The target is an HpcH/HpaI aldolase/citrate lyase family protein from Bacillales.

Target sequence: MKHFDVLSKSDLKAFFKYSPAEFSRDTARETLGLALGAALYTPGSRQDIASKILGGNYRRGAFAGLATLIICLEDAVADAELVDAEKNVAEQLKRLDAANSCQLTEGPALFLRIRSAAQLDGLIASAGKALSILTGIVFPKCDAENLRAFFQALDRASEAAGRNLYALPLLETKEVLYAETRQHTLKEIYGILKEKADRILTVRVGATDFSSLYGLRRPVERTIYDVHVVRDCLVDIINQFGRAEDGFIVSGPVYEHFSTVQFPFVASEAEKTLWEEVQLDVLNGFKGKTCIHPSQIMTVNAGYMVTKETYDDASLILAESGKFNGILQSPTRNKMNEVKPHLSWARKIAAQAEVYGVLNENFKPIDVLNHIRSNQLSTQL

Starting minibinder: STEEKLHAVLQRVADGDQTPETFAELMELFKQHNREQGITDPEDIMKLVRRMFRENGLDLEDFYFR

The predicted pose of the binder on its target:
């Protein structure tokens, strides 16, 4: 998998000092969690999942650079359709397992969003070892009561699959959102997730569920951070799960807007606002983001490219960490780099740079996005 | 001429007519101009587009991400 696979070799050489990595679902847990990036949802009722994966459809066109595909049996599937969707998912996994194709290792990492621990046990019975096609399981509506059952079901599914399956716990309940229950609920969840940290790739957040609990739906031009009752919850989630000492990775909330009509001359209002929200996600300690449309993939992943300035600052701090407990002038001479207080930041930047690459001097992520736009324009003219 | 039509549409864009219909018209006029002039190289296409925008007081990248 490569996040910027849309770029030619000459474009990669032009923009990057250090190219983005190639990685797979077998990449080390900490690196893989950073690499999930844009995570695209698809309904578990789709009958073409296996054929699209085997045909390489999730690796090209609008899907180029997709690292994470989440098959959903939860909100994207109506209750009346659930039994058929469960059968369909088991059949799709069996087709993928039987095909034994290189498209499985070169395509996005596959995850399943379940409804319950009992549903996962049913899939163990119906899919068996074909669960090995999955990289992990998204746990919906996490709380202290269901998390233990989810992890026990994950252990059974991993045994049936013959491999370790990761957890992606999803924070989206009213008890996480409402101020009177938030701190207690987050503390209880944290205690359980801390014990299971080696089983977790990312903690996820359900901002659509949060907004709906207030009857709110933000317009196209507003970020989730403008919805203050949701923003305050996101802040407290990062306060609990974003601590440098813990090593959790928290994926950013969905931006619910996209445009189905694209004109290469103009980034849509939705595309521009998504980019703003990604910048705010990065600033606030989120890594990656839930996506609902393939047009969002590149915009999300571009937010994690590392500038040369940022990389040089981080590299200087890391090089001096064993030699020097002083203050350093930044290589650009415009800020101070303190070795001890900036060490956790420098380690995170180095890990991010390994995955998303380091830009050449004077380039920013926006320059790469605009170049991709210009390439689309020249192809259509 | 197609070039005169391109300038007319780009002047409408400069005056604030930035609707999907106007950008679709601009797309088709650039395609027609490229066919008439035999322009097929992506770099030459982008040089032309940027030049036509500049000649009408526009910067193409102002319409991209910021």
């Amino acid at each position: 998998m490569k996040h910027f696979d849309v770029l030619s070799k000459s474009d990669l050489k032009a923009f990057f000092k250090y190219s983005p990595a190639e990685f797979s679902r077998d990449t080390a847990r900490e690196t893989l969690g950073l690499a999930l990036g844009a995570a695209l949802y698809t309904p578990g009722s789709r009958q073409d999942i296996a054929s699209k994966i085997l045909g390489g459809n999730y690796r090209r066109g609008a899907f180029a650079g997709l690292a994470t595909l989440i098959i959903c049996l939860e909100d994207a599937v109506a209750d009346a359709e659930l039994v058929d969707a469960e059968k369909n998912v088991a059949e799709q996994l069996k087709r993928l397992d039987a095909a034994n194709s290189c498209q499985l290792t070169e395509g996005p990492a596959l995850f399943l969003r379940i409804r319950s621990a009992a549903q996962l046990d049913g899939l163990i019975a119906s899919a068996g070892k074909a669960l090995s096609i999955l990289t992990g399981i998204v746990f919906p509506k996490c709380d202290a009561e269901n998390l233990r059952a989810f992890f026990q079901a994950l252990d059974r599914a991993s045994e049936a699959a013959g491999r370790n399956l990761y957890a992606l716990p999803l924070l989206e309940t009213k008890e996480v959102l409402y101020a009177e229950t938030r701190q207690h609920t987050l503390k209880e969840i944290y205690g359980i997730l801390k014990e299971k940290a080696d089983r977790i790739l990312t903690v996820r957040v359900g901002a659509t569920d949060f907004s709906s609990l207030y009857g709110l739906r933000r317009p196209v031009e507003r970020t989730i951070y403008d919805v203050h009752v949701v923003r305050d919850c996101l802040v407290d989630i990062i306060n609990q799960f974003g601590r440098a000492e813990d090593g959790f990775i928290v994926s950013g909330p969905v931006y619910e807007h996209f445009s189905t009509v694209q004109f290469p001359f103009v980034a849509s209002e939705a595309e521009k606002t998504l980019w703003e929200e990604v910048q705010l996600d990065v600033l606030n300690g989120f890594k990656g983001k839930t996506c609902i449309h393939p047009s969002q993939i590149m915009t999300v992943n571009a937010g994690y490219m590392v500038t040369k300035e940022t990389y040089d600052d981080a590299s200087l701090i890391l090089a001096e960490s064993g030699k020097f407990n002083g203050i350093l002038q930044s290589p650009t001479r415009n800020k101070m780099n303190e070795v001890k207080p900036h060490l956790s930041w420098a380690r995170k930047i180095a890990a991010q740079a390994e995955v998303y690459g380091v830009l050449n001097e004077n380039f920013k992520p926006i320059d790469v996005l605009n170049h991709i736009r210009s390439n689309q324009l020249s192809t259509q003219l | 001429s197609t070039e005169e039509k391109l300038h007319a549409v780009l002047q409408r864009v400069a005056d604030g007519d930035q609707t999907p219909e106007t950008f679709a018209e601009l797309m088709e006029l650039f395609k027609q101009h490229n066919r008439e002039q035999g322009i097929t190289d992506p770099e030459d296409i982008m040089k032309l587009v940027r030049r036509m925008f500049r000649e009408n007081g526009l910067d193409l990248e102002d319409f991209y991400f910021r």

Every structure and every effect on binding described here comes from computer prediction, not from a laboratory experiment.

Step 1. Is the binder mutation P20F deleterious to binding, with the starting design as the reference?

Prediction: No, it is neutral. Pro20, in the binder's second helix, rests against the target's Phe263. The larger phenylalanine keeps that contact and also reaches target Val261, while binder Met27 loses touch with target Gln380. The extra reach brings no clear benefit, so the reference stays as it is.

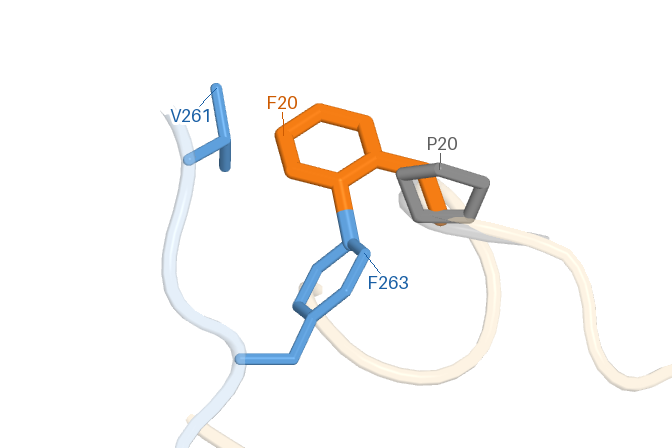
P20F beside target Val261 and Phe263, with the old side chain in gray, the new one in orange and target residues in blue. In every panel, a dashed line is a polar contact in that particular model; the discussion ignores those that don't recur across predictions.

Step 2. Does the R66N variant retain, exceed or fall short of the reference's binding?

Prediction: It retains it. Arg66, the binder's last residue, only grazes target Trp275 and Ile366, and asparagine grazes just Ile366. Neither side chain appears to contribute much, and Arg66 stays.

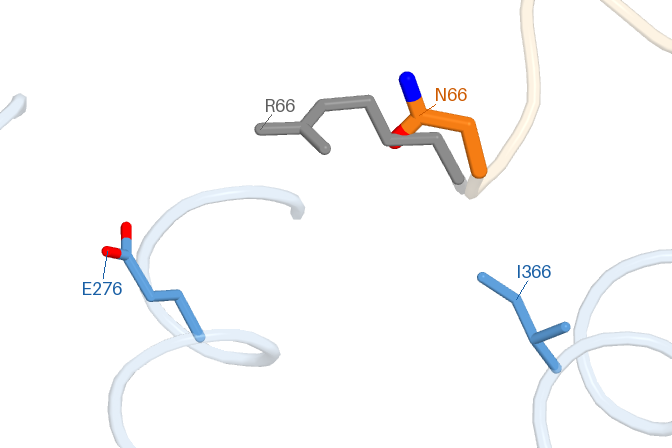
R66N with target Glu276 and Ile366.

Step 3. Does F30Y/I45H/F65N reduce binding to the target?

Prediction: Yes, it reduces it sharply. In the reference, binder Phe30 touches target Phe265 and Leu381, and binder Ile45 meets target Ser378 and Leu381. Phe65, in the binder's tail, lies against target Ala267, Glu271, Trp275, Ile366 and Leu369.

The variant cannot be placed reliably on the target and is dropped. All three mutations add polarity to largely hydrophobic contacts, a plausible cause, though their separate effects are unknown.

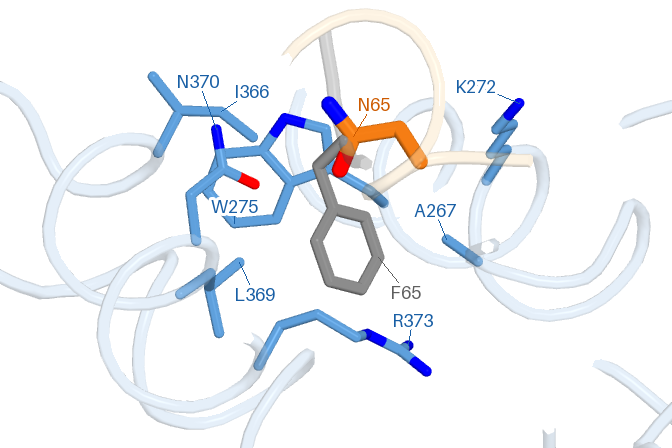
F65N, laid onto the reference's pose, with target Ala267, Lys272, Trp275, Ile366, Leu369, Asn370 and Arg373.

Step 4. Is M27R/F30Y/N34K deleterious to binding?

Prediction: Yes, it is deleterious. Binder Met27 and Phe30 both contact target Phe265 and Leu381, and binder Asn34 hydrogen-bonds to the backbone of that leucine. Two new positive charges and a hydroxyl may suit this greasy patch poorly, but the variant has no dependable pose in which to check that. The reference stands.

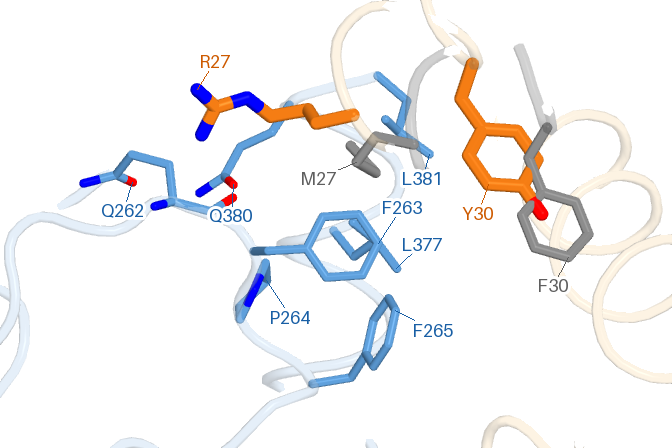
M27R and F30Y with target residues including Pro264, Phe265, Gln380 and Leu381.

Step 5. Does the P42T variant retain, exceed or fall short of the reference's binding?

Prediction: It falls short. Pro42, in the binder's third helix, only brushes target Ser378, yet with threonine the binder's placement becomes uncertain. So faint a contact does not explain the loss. Pro42 is kept.

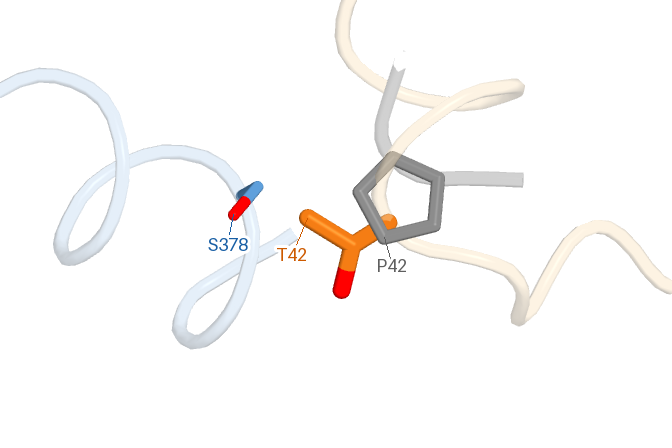
P42T next to target Ser378.

Step 6. Does A24G reduce binding to the target?

Prediction: No, it increases it. Ala24, in the binder's second helix, leans on target Phe263, and glycine, lacking the methyl group, hardly reaches it. Elsewhere, binder Met46 trades target Ser374 for Asn375, binder Arg50 hydrogen-bonds to that same asparagine, and binder Leu60 meets target Ser374. The hydrogen bonds from binder Asn34 to target Leu381 and from binder Phe63 to target Ala267 disappear.

Removing the methyl group may let the binder settle differently across the whole site. The A24G variant becomes the reference.

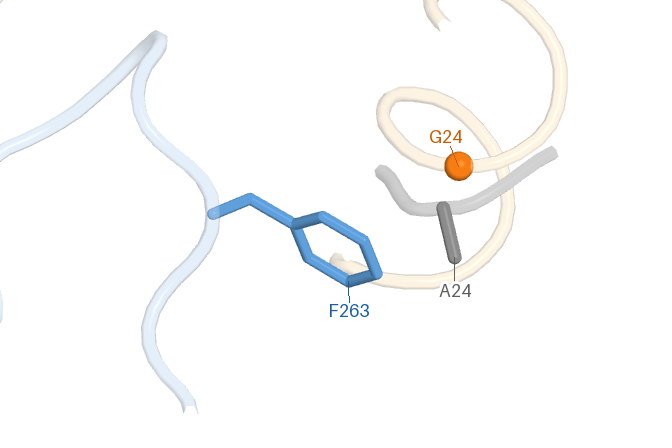
A24G next to target Phe263.

Step 7. Is P20M/E61N/Y64F deleterious to binding?

Prediction: No, it is advantageous. Binder Met20 contacts target Val261, where proline contacted Phe263. Binder Glu61 had a hydrogen bond to target His371, whereas Asn61 merely skims target Asn370. Binder Tyr64 lay along the target loop from Pro264 to Ala267 and hydrogen-bonded to Ala267 and Glu271. Phe64 keeps target Phe265 and Arg373 but otherwise turns to Asn370 and Ser374 on a target helix.

Binder Asn34 also regains its hydrogen bond, and binder Arg50 forms one with target Ser374. Without its hydroxyl, the ring at 64 may fit better between loop and helix, but no single mutation can take the credit. All three enter the reference.

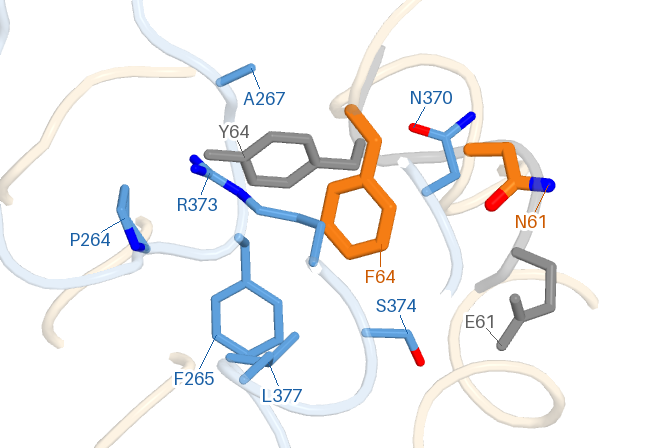
Y64F and E61N with target residues including Phe265, Asn370, Arg373 and Ser374.

Step 8. Does the M27T/H33Y/F64L variant retain, exceed or fall short of the reference's binding?

Prediction: It falls short. Binder Met27 sits against target Pro264, while the shorter threonine makes only glancing contacts. Binder position 33 has no consistent partner before or after. Binder Leu64 holds target Phe265 and Arg373 but gives up Asn370 and Ser374, and binder Phe65 loses target Ala267. The smaller side chains at 27 and 64 probably fill the interface less well. None of these mutations is kept.

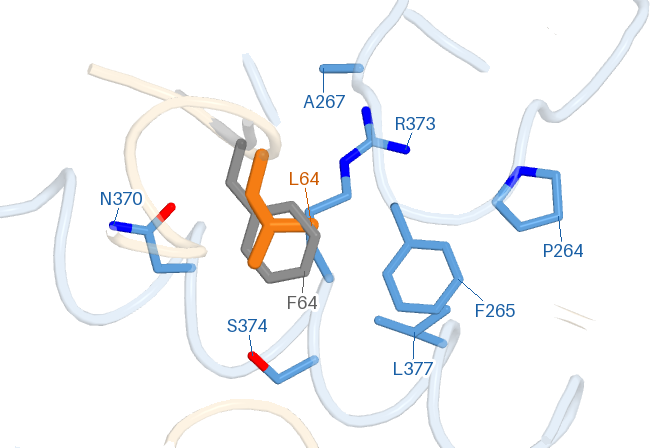
F64L with target residues including Phe265, Asn370, Arg373 and Ser374.

Step 9. Does K31T reduce binding to the target?

Prediction: Yes, it reduces it. Lys31, in the binder's second helix, lies against target Leu381. Threonine scarcely reaches that leucine or the adjacent Gln380, and binder Asn34 loses its hydrogen bond. Lysine has a long hydrocarbon stem below its charge, which probably covers the leucine as a short, branched side chain cannot. Lys31 stays.

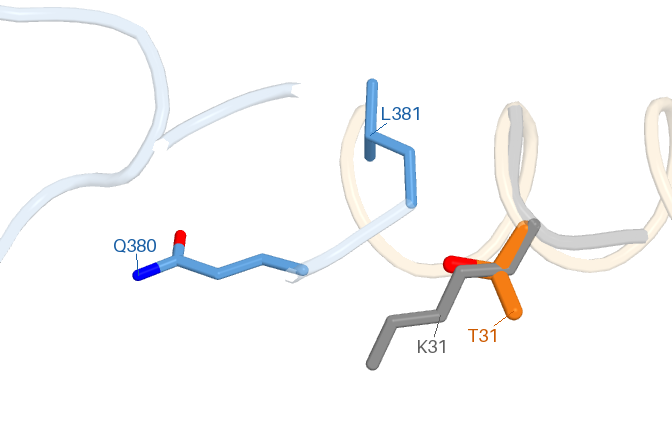
K31T with target Gln380 and Leu381.

Step 10. Is N34L deleterious to binding?

Prediction: Yes, severely. Binder Asn34, further along the second helix, hydrogen-bonds to the backbone of target Leu381. Leucine is similar in size, but its side chain cannot make that bond, and the variant finds no trustworthy pose. The bond alone may not explain so large a drop, since step 6 lost it and still improved. A greasy group beside polar backbone atoms may carry a cost of its own. Asn34 stays.

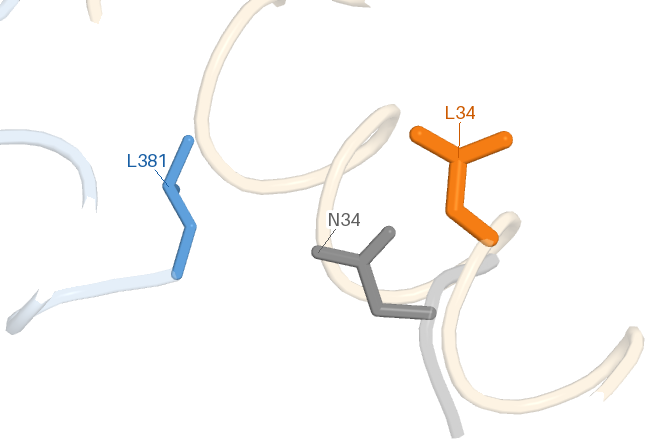
N34L, laid onto the reference's pose, with target Leu381.

Step 11. Does the M27Q variant retain, exceed or fall short of the reference's binding?

Prediction: It exceeds it. In the reference, binder Met27 contacts only target Pro264. Glutamine keeps that contact, adds target Leu381 and hydrogen-bonds to the backbone of target Gln380. It has about methionine's reach but ends in an amide, which seems to suit a spot offering both nonpolar side chains and accessible backbone.

Binder Leu60, Asn61 and Phe65 also gain contacts with target Leu377, Asn370 and Arg373, respectively, although binder Met20 leaves target Val261 and binder Asn34 loses its hydrogen bond. M27Q joins the reference.

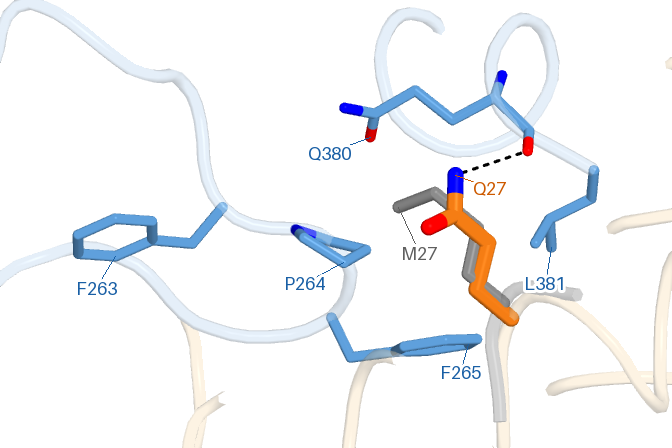
M27Q with target Phe263, Pro264, Phe265, Gln380 and Leu381.

Step 12. Does Q11R/M20E/Q27L reduce binding to the target?

Prediction: Yes, it reduces it. Position 11, in the binder's first helix, makes no lasting target contact either way. Binder Met20 now rests on target Phe263, which the charged glutamate only grazes. Binder Leu27 touches target Pro264, Phe265, Gln380 and Leu381 but cannot supply glutamine's hydrogen bond, and binder Phe64 loses target Asn370 and Leu377. Either interface mutation could be responsible, and the reference is unchanged.

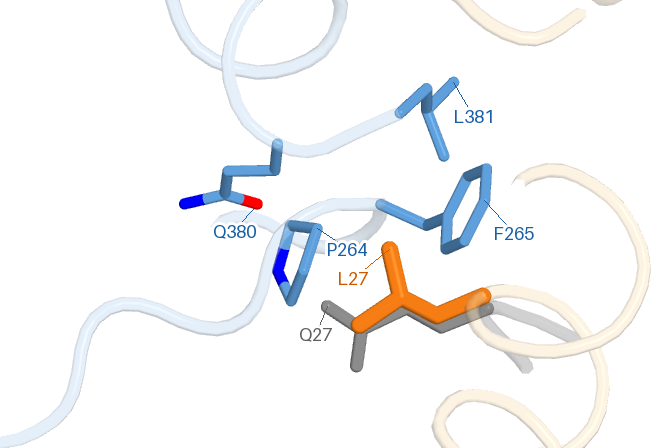
Q27L with target Pro264, Phe265, Gln380 and Leu381.

Step 13. Is M46Q deleterious to binding?

Prediction: Yes, it is deleterious. Met46, in the binder's third helix, lies across target Ser374, Leu377 and Ser378. Glutamine hydrogen-bonds to target His371, Ser374 and Asn375 but abandons Leu377 and Ser378. Binder Phe64 and Phe65 also lose target Asn370 and Ala267, respectively.

The substitution that helped at position 27 thus hurts here. Polar groups must shed water to pair up, so the new bonds may not repay the lost hydrophobic contact. Met46 stays.

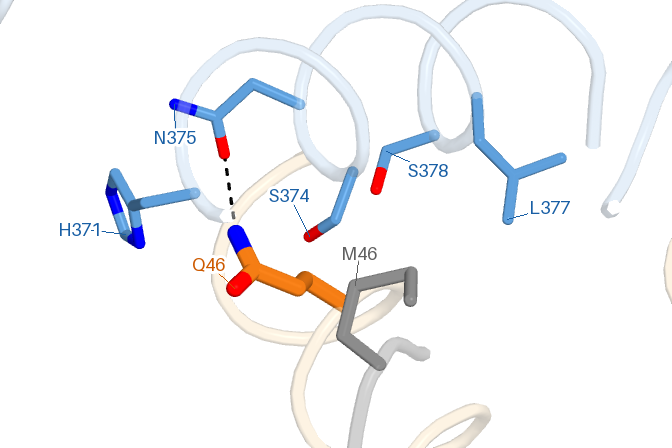
M46Q with target His371, Ser374, Asn375, Leu377 and Ser378.

Step 14. Does F64L on its own retain, exceed or fall short of the reference's binding?

Prediction: It falls short. Binder Phe64 bridges target Phe265 in the loop and Asn370, Arg373, Ser374 and Leu377 in the helix. Leucine makes only faint contacts, and binder Phe65 again loses target Ala267. With the mutation isolated this time, hydrophobicity alone looks insufficient: the gap seems to call for a broad, flat ring. Phe64 is kept.

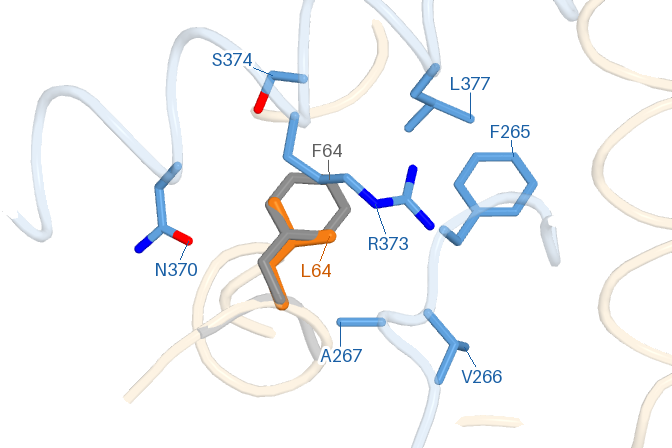
F64L with target Phe265, Val266, Ala267, Asn370, Arg373, Ser374 and Leu377.

Step 15. Does P42K reduce binding to the target?

Prediction: No, binding holds. Binder Lys42 makes fuller contact with target Ser378 than proline does, without a clear gain, so the reference keeps Pro42. Proline itself is apparently not essential. The loss in step 5 may instead reflect threonine's branching close to the backbone, which helices tend to disfavor.

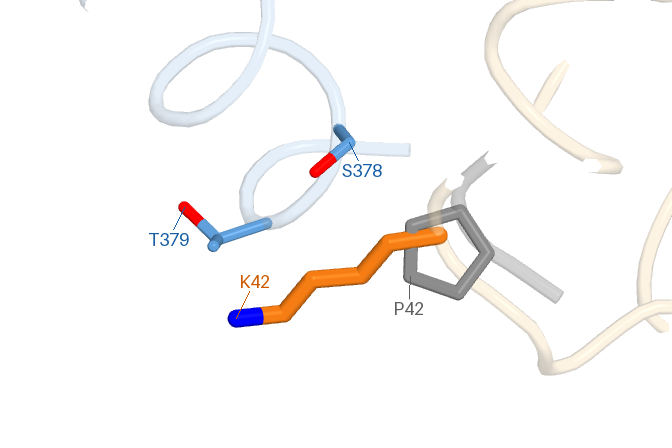
P42K with target Ser378 and Thr379.

Step 16. Is F63R deleterious to binding?

Prediction: Yes, it is deleterious. Phe63, in the binder's tail, presses against target Val266, and its backbone hydrogen-bonds to that of target Ala267. Arginine only skims this loop, the backbone bond vanishes, and binder Phe64 exchanges target Asn370 for Val266. The ring probably helps hold the tail where the two backbones can pair. Phe63 stays.

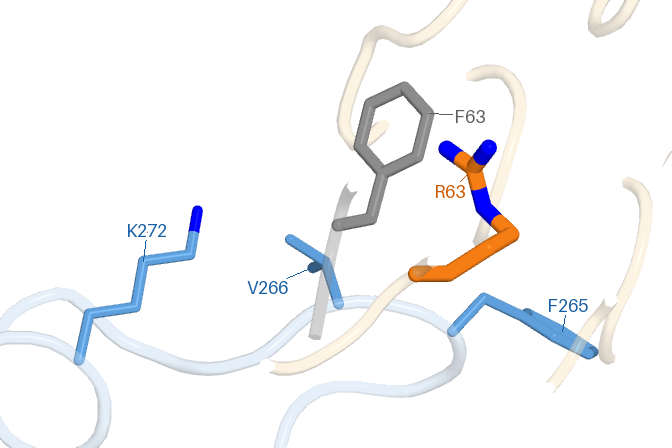
F63R with target Phe265, Val266 and Lys272.

The best design is the reference from step 11. It carries P20M/A24G/M27Q/E61N/Y64F and is predicted to bind far better than the start, with a confidently modelled interface.

Final minibinder: STEEKLHAVLQRVADGDQTMETFGELQELFKQHNREQGITDPEDIMKLVRRMFRENGLDLNDFFFR

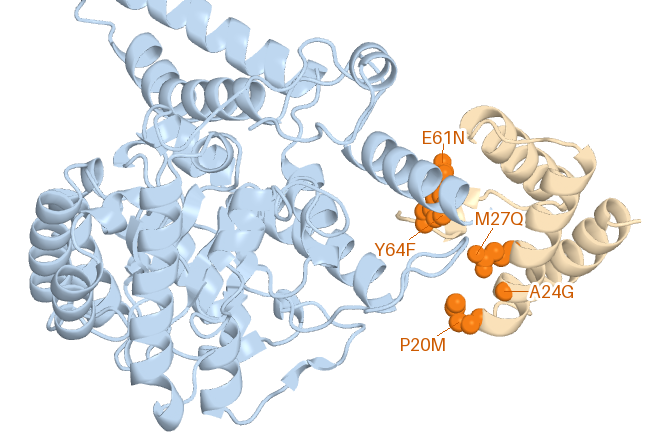
The whole final complex, with the target in pale blue, the binder in pale orange and side chains that differ from the start as orange spheres.

So what does this target want? The predictions favor a mostly hydrophobic binder face spanning the target's loop from Phe263 to Ala267 and its largely helical stretch from Ile366 to Leu381. Target Phe265 is the hub, surrounded by binder Phe23, Leu26, Phe30, Val49, Phe53, Leu60 and Phe64. In the binder's tail they favor aromatic rings: Phe63 on target Val266, Phe64 between loop and helix, and Phe65 against target Trp275, Ile366 and Leu369, although position 65 is never changed alone.

Near the target's end, they favor long binder side chains matched to their surroundings: nonpolar Met46 on target Leu377, Lys31 on target Leu381, and Gln27 bonding to the backbone of target Gln380. They also prefer glycine to alanine at binder position 24 and asparagine to leucine at 34, while positions 20, 42 and 66 each tolerate at least one substitution.

The predictions argue against shrinking binder Phe64 to leucine, replacing Phe63 with arginine, placing threonine at 31 or 42, and making several hydrophobic contacts polar at once. They favor a new hydrogen bond where the side chain also keeps its packing, as at 27, and disfavor one gained at the expense of packing, as at 46.